# Mutating a minibinder against RNA 2',3'-cyclic phosphodiesterase

The target is RNA 2',3'-cyclic phosphodiesterase from Paracoccaceae.

Target sequence: MIRAFVAIPLPESVRSRLSVTQFLLPIARPVAPENFHLTLAFLGDQYEDRLEDLHHALERLRAPPFALEIGALGVFRGDRPRSVHATVRPEPALNHLQARIARAIDETGLRRDTRRFTPHVTLGRFGPEEGNAPALAKAMGEIGALSIPPFEVTEFALMRSLLRPDGAVHDALARYALRG

Starting binder: MRRRRRRLRRWSDEEVEEFIRRLRERGYEVSPKIARLALKRLSEIDPDRTTEEAAAWILDFLEKNGGDLFRRR

Folding the sequences together gives this model.
Amino acid sequence: MIRAFVAIPLPESVRSRLSVTQFLLPIARPVAPENFHLTLAFLGDQYEDRLEDLHHALERLRAPPFALEIGALGVFRGDRPRSVHATVRPEPALNHLQARIARAIDETGLRRDTRRFTPHVTLGRFGPEEGNAPALAKAMGEIGALSIPPFEVTEFALMRSLLRPDGAVHDALARYALRG
Amino acid sequence: MRRRRRRLRRWSDEEVEEFIRRLRERGYEVSPKIARLALKRLSEIDPDRTTEEAAAWILDFLEKNGGDLFRRR
């Protein structure tokens, strides 16, 4: 079985700027900057032949490229894993792409996370007590909005997550160009 | 019940002002609030750094990453 997800990879310039922001935050478990991404769908553990079916469906998906902009810092504390993240400014093309990917997943018979799509880039994770720490809230407030230039989304990927002793390693099983 | 305690480096206002001045000399502008955040994170790595050493570290880091929060002038 493969732990899989579908994501938009970030350009190196965006990852580098997010790493400066991450450095300033008191995060217990920072995400390695090379793993920064925008998740479109989480699939969990899947058999390889099921992922091959999804791969063929995603290969046929056609959508034009679009621009995204990172917005501000946020936290998840409720029904999602506890994390600090960068938000994404609203973009209808992103929601359309995600909806089409979700449909492809459903039509191939794979299970996925069906929670409301809330686009974000996770910078780090924290335990129950750390998310309410005054230092995290203060740092987020002092940083404020992020001034990261917009970037063009020209592809998305079917990703594999491998647990290693020193953290997760992500690699692309397949990449899909957006064509317009 | 006793736990190990890390040394906690405290940065005086004068040290923060010197850090900001050193960054400005190299073309970076930073607010006192962001400077204090940077110095706090650096002291978690190595609490024995001088202000000069902290400034050098941040300047090398920014050269690699182009930090928007440390504006180039």

Nothing here was measured: all structures and effects on binding are computed predictions.

## Asp68→Glu

Problem: The starting binder is the first parent sequence, the best design so far against which a variant is judged. What does Asp68→Glu do in its C-terminal loop?

Solution: Predicted binding is essentially unchanged, and Asp68 stays. Both acids form a salt bridge with target Arg17. The longer glutamate also rests against that arginine, without evident benefit.

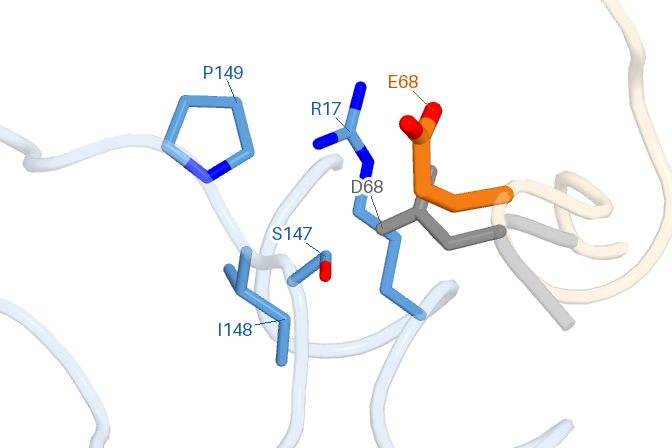
Binder Asp68→Glu near target Arg17, with the old side chain gray, the new one orange and target residues blue. Here and below, any dashes link polar atoms that lie close in one sampled model; a bond that most other predictions lack is treated as absent in the text.

## Leu37→Asn

Problem: How does Leu37→Asn, in the binder's second helix, affect the complex?

Solution: It is predicted to destabilize the complex greatly. Leucine contacts target Leu24, Ala139 and Ile143, whereas the variant cannot be placed reliably. A polar amide probably suits this nonpolar patch poorly. Leu37 stays.

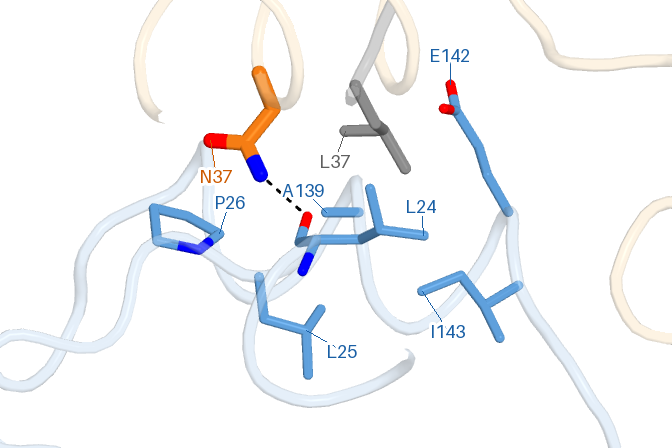
Leu37→Asn beside target Leu24, Ala139 and Ile143.

## Leu42→Ile

Problem: Leu42→Ile moves a side-chain branch in the same helix. Does that matter?

Solution: Predicted binding is stronger, and this variant becomes the parent sequence. Both isomers lie against target Phe23, while binder Asp68 gains packing with target Arg17. Isoleucine may fit the ring better, though the contacts do not establish why.

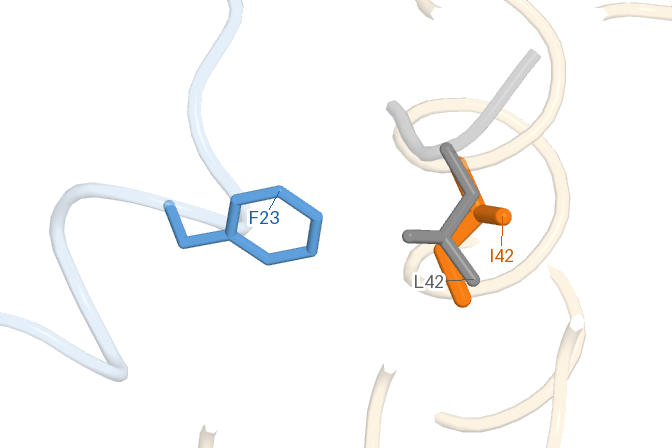
Leu42→Ile next to target Phe23.

## Leu62→Met

Problem: What follows from Leu62→Met in the binder's third helix?

Solution: The mutation is computed to be unfavorable and is dropped. Leucine sits against target Val20, which methionine only grazes. New contacts from binder Lys33 to target Glu142 and binder Ile45 to target Phe23 apparently fail to compensate.

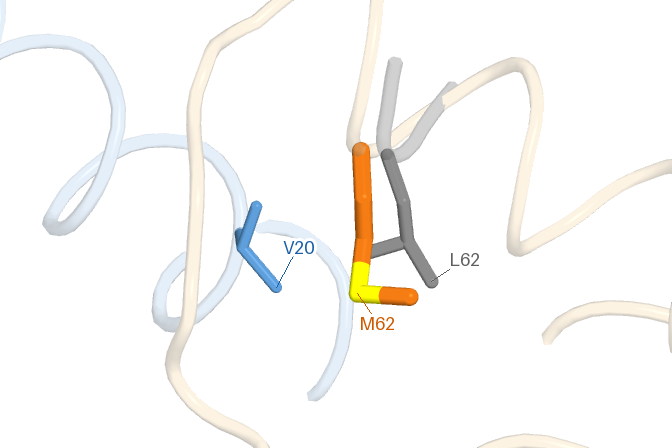
Leu62→Met near target Val20.

## Arg41→Leu, Ile42→Phe and Asn65→Ser

Problem: A variant combines Arg41→Leu and Ile42→Phe in the second helix with Asn65→Ser in the third. How does it fare?

Solution: Predicted binding is far weaker, with no dependable binding geometry, so none is kept. In the parent sequence, Arg41 contacts target Phe23, Leu24 and Pro26 and hydrogen-bonds to the Leu24 backbone. Binder Ile42 meets target Phe23, while Asn65 skims target Ser16, Ser19 and Val20. A leucine side chain cannot supply arginine's hydrogen bond, but any of the mutations could contribute.

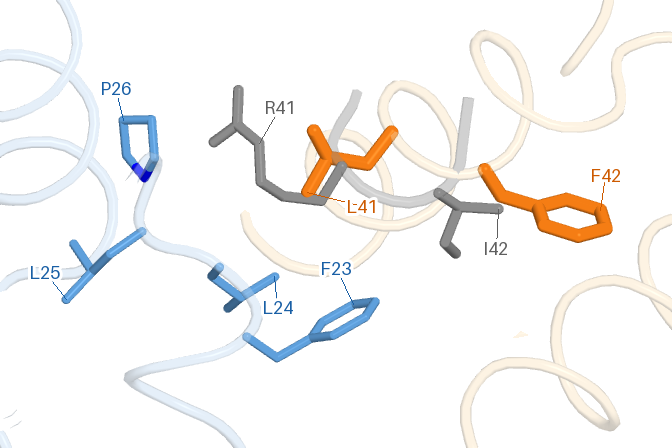
Arg41→Leu and Ile42→Phe beside target Phe23 through Pro26.

## Ile34→Met

Problem: Ile34→Met puts an unbranched side chain in the second helix. What is the effect?

Solution: The computed effect is strongly unfavorable, so Ile34 remains. Both residues touch target Ile143, leaving the loss unexplained by contacts. Perhaps the stiffer isoleucine holds a useful shape.

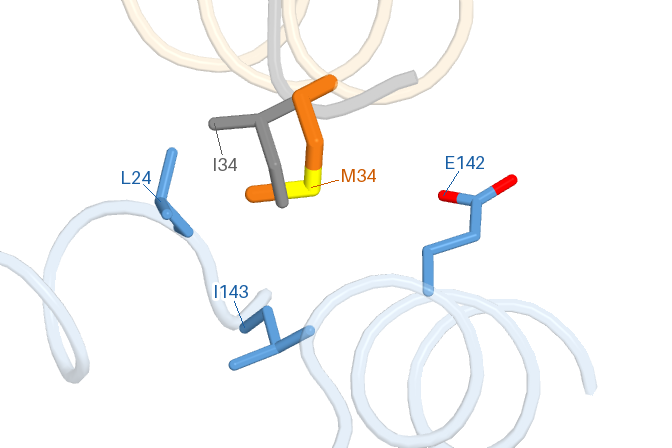
Ile34→Met with target Leu24, Glu142 and Ile143.

## Leu62→Tyr

Problem: What happens when Leu62→Tyr adds an aromatic ring to the third helix?

Solution: Predicted binding is weaker, and Leu62 is retained. Tyrosine preserves the contact with target Val20. Since methionine also falls short, leucine's compact, branched shape may matter more than simply reaching the valine.

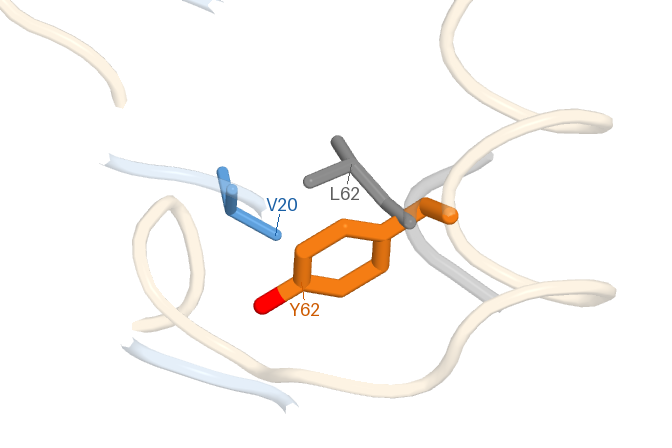
Leu62→Tyr beside target Val20.

## Phe61→Ile

Problem: Phe61→Ile makes a third-helix aromatic residue aliphatic. How does the complex respond?

Solution: The mutation is predicted to destabilize it severely and is discarded. Like phenylalanine, isoleucine reaches target Val20 and Phe23, but binder Asp68 loses its salt bridge and packing with target Arg17. Binder Lys33 and Ile45 gain contacts with target Glu142 and Phe23, respectively, suggesting that the binder shifts without the ring.

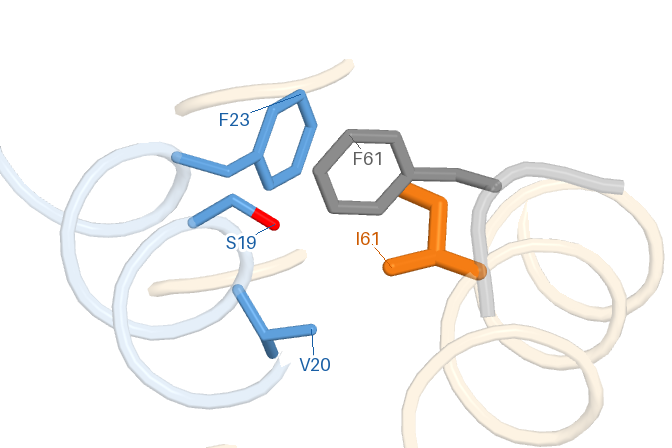
Phe61→Ile near target Ser19, Val20 and Phe23.

## Leu37→Trp

Problem: What does enlarging a second-helix side chain through Leu37→Trp do?

Solution: Predicted binding is much weaker, so leucine stays. Its contacts with target Leu24, Ala139 and Ile143 give way to an uncertain placement of the whole binder. The indole is plausibly too bulky for this patch.

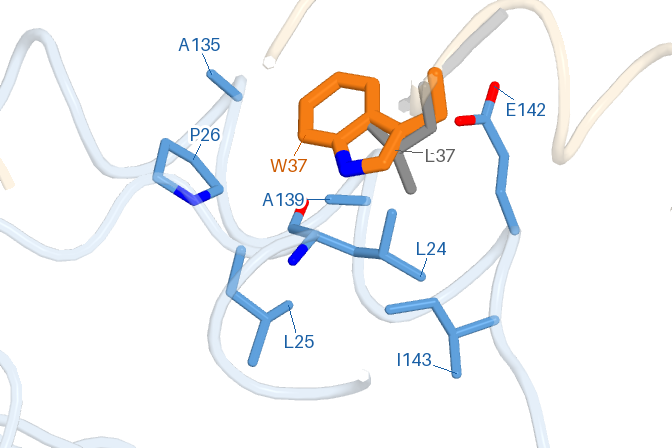
Leu37→Trp, overlaid on the parent sequence's pose, near target Leu24, Ala139 and Ile143.

## Leu37→Phe

Problem: How does a single ring, Leu37→Phe, compare with the parent sequence?

Solution: It is computed to be highly unfavorable and is not adopted. Again, no reliable arrangement replaces leucine's fit among target Leu24, Ala139 and Ile143. Together with asparagine and tryptophan, this suggests a need for both nonpolar character and moderate size.

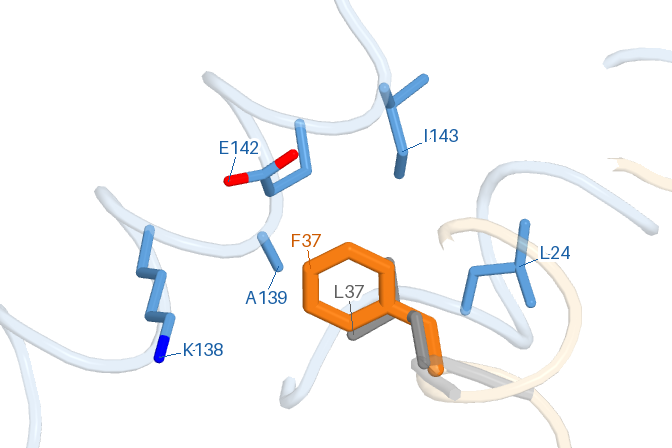
Leu37→Phe with target Leu24, Ala139 and Ile143.

## Arg41→Tyr, Trp57→Arg and Asp68→Pro

Problem: What results from Arg41→Tyr in the second helix, Trp57→Arg in the third and Asp68→Pro in the following loop?

Solution: Together they are predicted to destabilize the complex sharply, and the parent sequence stands. The variant has no convincing bound position. It replaces the side chains behind Arg41's hydrogen bond to target Leu24, Trp57's contact with target Phe23 and Asp68's salt bridge with target Arg17, so the individual costs cannot be separated.

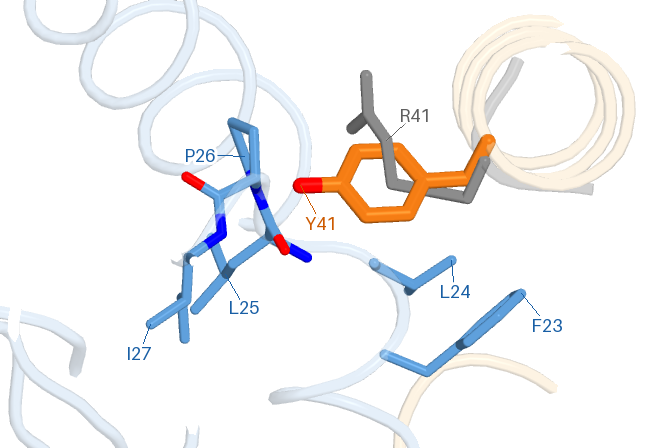
Arg41→Tyr, superimposed on the parent sequence's pose, beside target Phe23 through Ile27.

## Trp57→Arg, Lys64→Arg and Arg72→Ala

Problem: Trp57→Arg and Lys64→Arg in the third helix accompany Arg72→Ala in the tail. Which way does the prediction go?

Solution: Predicted binding is weaker, and all three are dropped. Trp57 leans on target Phe23, whereas Arg57 finds no lasting partner. Binder positions 64 and 72 lack steady target contacts before and after. Binder Lys33 gains target Glu142 and binder Phe61 gains target Ser19. Losing tryptophan's ring is a plausible cause, though not an isolated one.

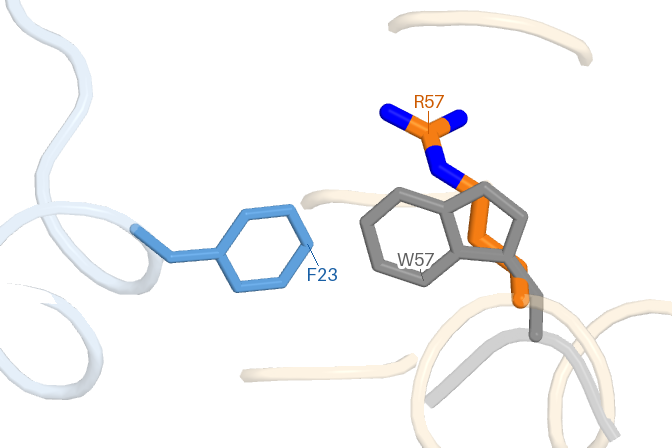
Trp57→Arg near target Phe23.

## Arg41→Glu

Problem: Arg41→Glu reverses a charge in the second helix. What is expected?

Solution: The reversal is computed to be very unfavorable, so Arg41 stays. Arginine lies along target Phe23, Leu24 and Pro26 and hydrogen-bonds to the Leu24 backbone, while the variant's placement is unresolved. Glutamate is shorter and cannot donate a hydrogen bond to a backbone carbonyl, which may explain the loss.

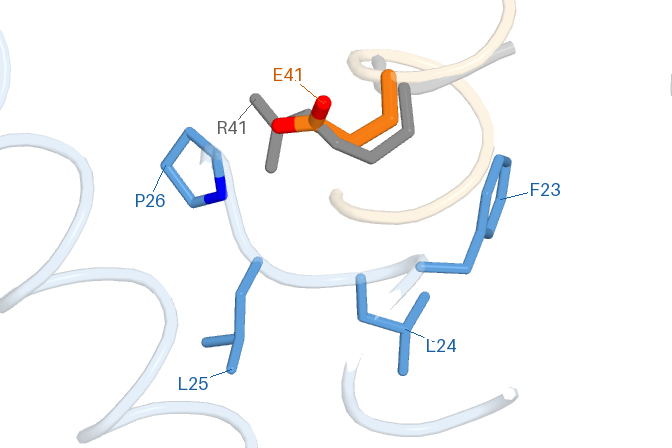
Arg41→Glu, overlaid on the parent sequence's pose, beside target Phe23 through Pro26.

## Ile58→Phe

Problem: How does Ile58→Phe, introducing a ring in the third helix, perform?

Solution: It is predicted to stabilize the complex and joins the parent sequence. Both residues contact target Phe23, so pairing two aromatic rings may help. Binder Asp68 loses its packing with target Arg17 but keeps the salt bridge. Binder Lys33 and Ile45 pick up target Glu142 and Phe23, respectively, although those contacts also arise in unfavorable variants.

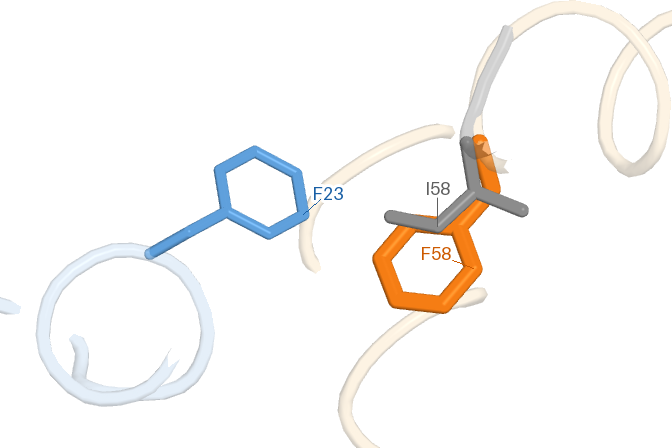
Ile58→Phe next to target Phe23.

## Arg6→Gly, Asn65→Val and Leu69→Glu

Problem: What comes of combining Arg6→Gly in the N-terminal loop, Asn65→Val in the third helix and Leu69→Glu in the C-terminal loop?

Solution: Predicted binding is stronger, and all three enter the parent sequence. Asn65 and Leu69 only brush the target. Val65 now rests on target Ser19 and makes a backbone hydrogen bond to target Ser16. Glu69 lies against target Arg17 and Val20, forming a salt bridge with the arginine. Binder position 6 has no steady contact either way, and Ile45 loses touch with target Phe23. The new interactions probably help, but no single mutation can be credited.

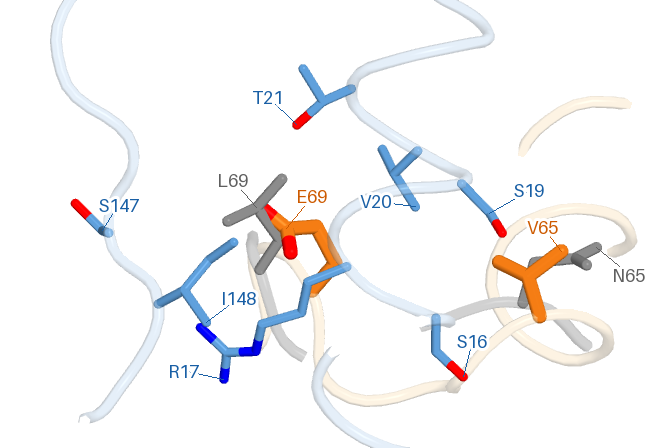
Leu69→Glu and Asn65→Val near target Ser16, Arg17, Ser19 and Val20.

## Leu37→Phe, Phe61→Gln and Val65→Ala

Problem: How does Leu37→Phe in the second helix behave alongside Phe61→Gln and Val65→Ala in the third?

Solution: The combination is computed to be strongly unfavorable and is set aside. In the parent sequence, Leu37 meets target Ala139 and Ile143, Phe61 meets target Val20 and Phe23, and Val65 meets target Ser16 and Ser19. No trustworthy complex emerges for the variant. Leu37→Phe is damaging alone in an earlier parent sequence, but the others' share is unknown.

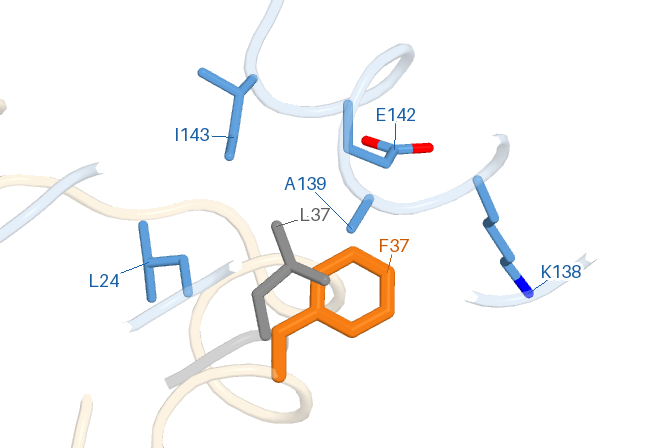
Leu37→Phe beside target Leu24, Ala139 and Ile143.

## Ser31→Thr

Problem: Ser31→Thr adds a methyl group in the loop before the second helix. What changes?

Solution: Predicted binding is about the same, and Ser31 remains. Neither residue touches the target consistently, which probably explains the indifference.

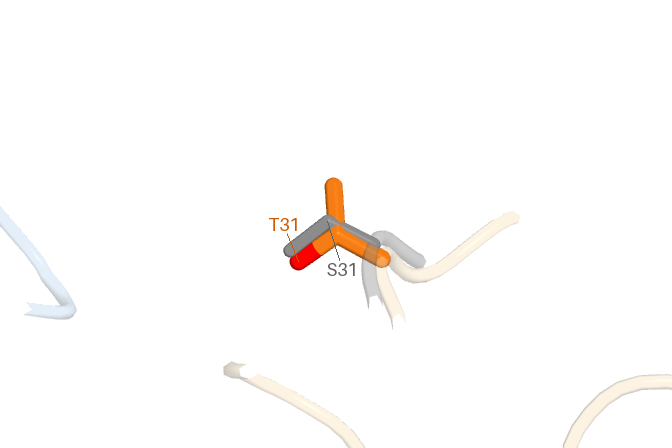
Ser31→Thr, with no target residue near enough to draw.

## Phe61→His

Problem: Phe61→His exchanges one ring for another in the third helix. How does it compare?

Solution: Predicted binding is far weaker, so Phe61 stays. Phenylalanine spans target Val20 and Phe23, whereas histidine scarcely reaches Phe23. Given the isoleucine result, this position seems to need a ring that is both large and nonpolar.

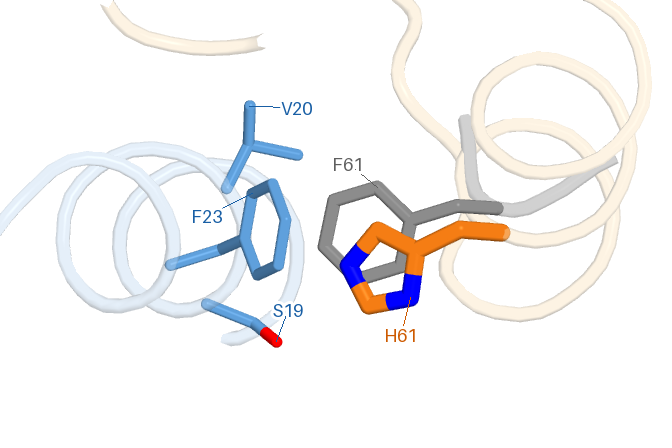
Phe61→His near target Ser19, Val20 and Phe23.

## What this target wants from a binder

The best design carries Arg6→Gly, Leu42→Ile, Ile58→Phe, Asn65→Val and Leu69→Glu. Its predicted binding is far stronger than the starting binder's, and its interface is modelled with confidence.

Final sequence: MRRRRGRLRRWSDEEVEEFIRRLRERGYEVSPKIARLALKRISEIDPDRTTEEAAAWFLDFLEKVGGDEFRRR

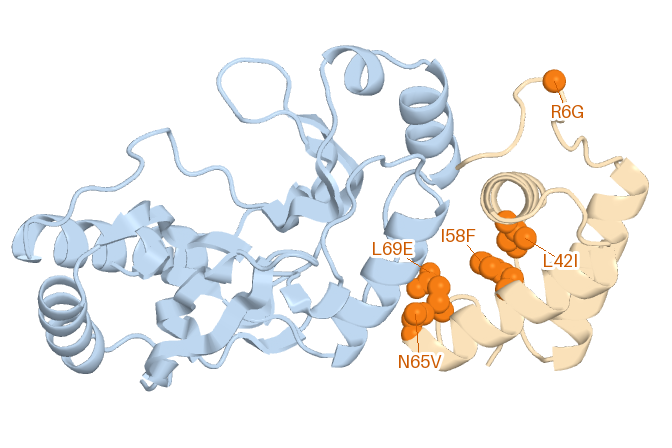
The final complex, with the target pale blue, the binder pale orange and side chains that differ from the start as orange spheres.

The predictions favor nonpolar side chains around target Phe23: isoleucine at binder position 42 and aromatic rings at 57, 58 and 61. Binder Phe61, Leu62 and Phe70 cover target Val20, while branched aliphatic residues at 34 and 37 suit the patch formed by target Leu24, Ala139 and Ile143.

They also favor binder Arg41, which in the final complex hydrogen-bonds to the backbone of target Phe23 and Leu25. Acids at binder positions 68 and 69 pair with target Arg17, and Val65 sits by target Ser16 and Ser19, though Val65 and Glu69 are supported only as part of a combination.

The predictions argue against polar or bulky residues at binder position 37, a negative charge at 41, smaller or more polar residues at 61, methionine at 34, and methionine or tyrosine at 62.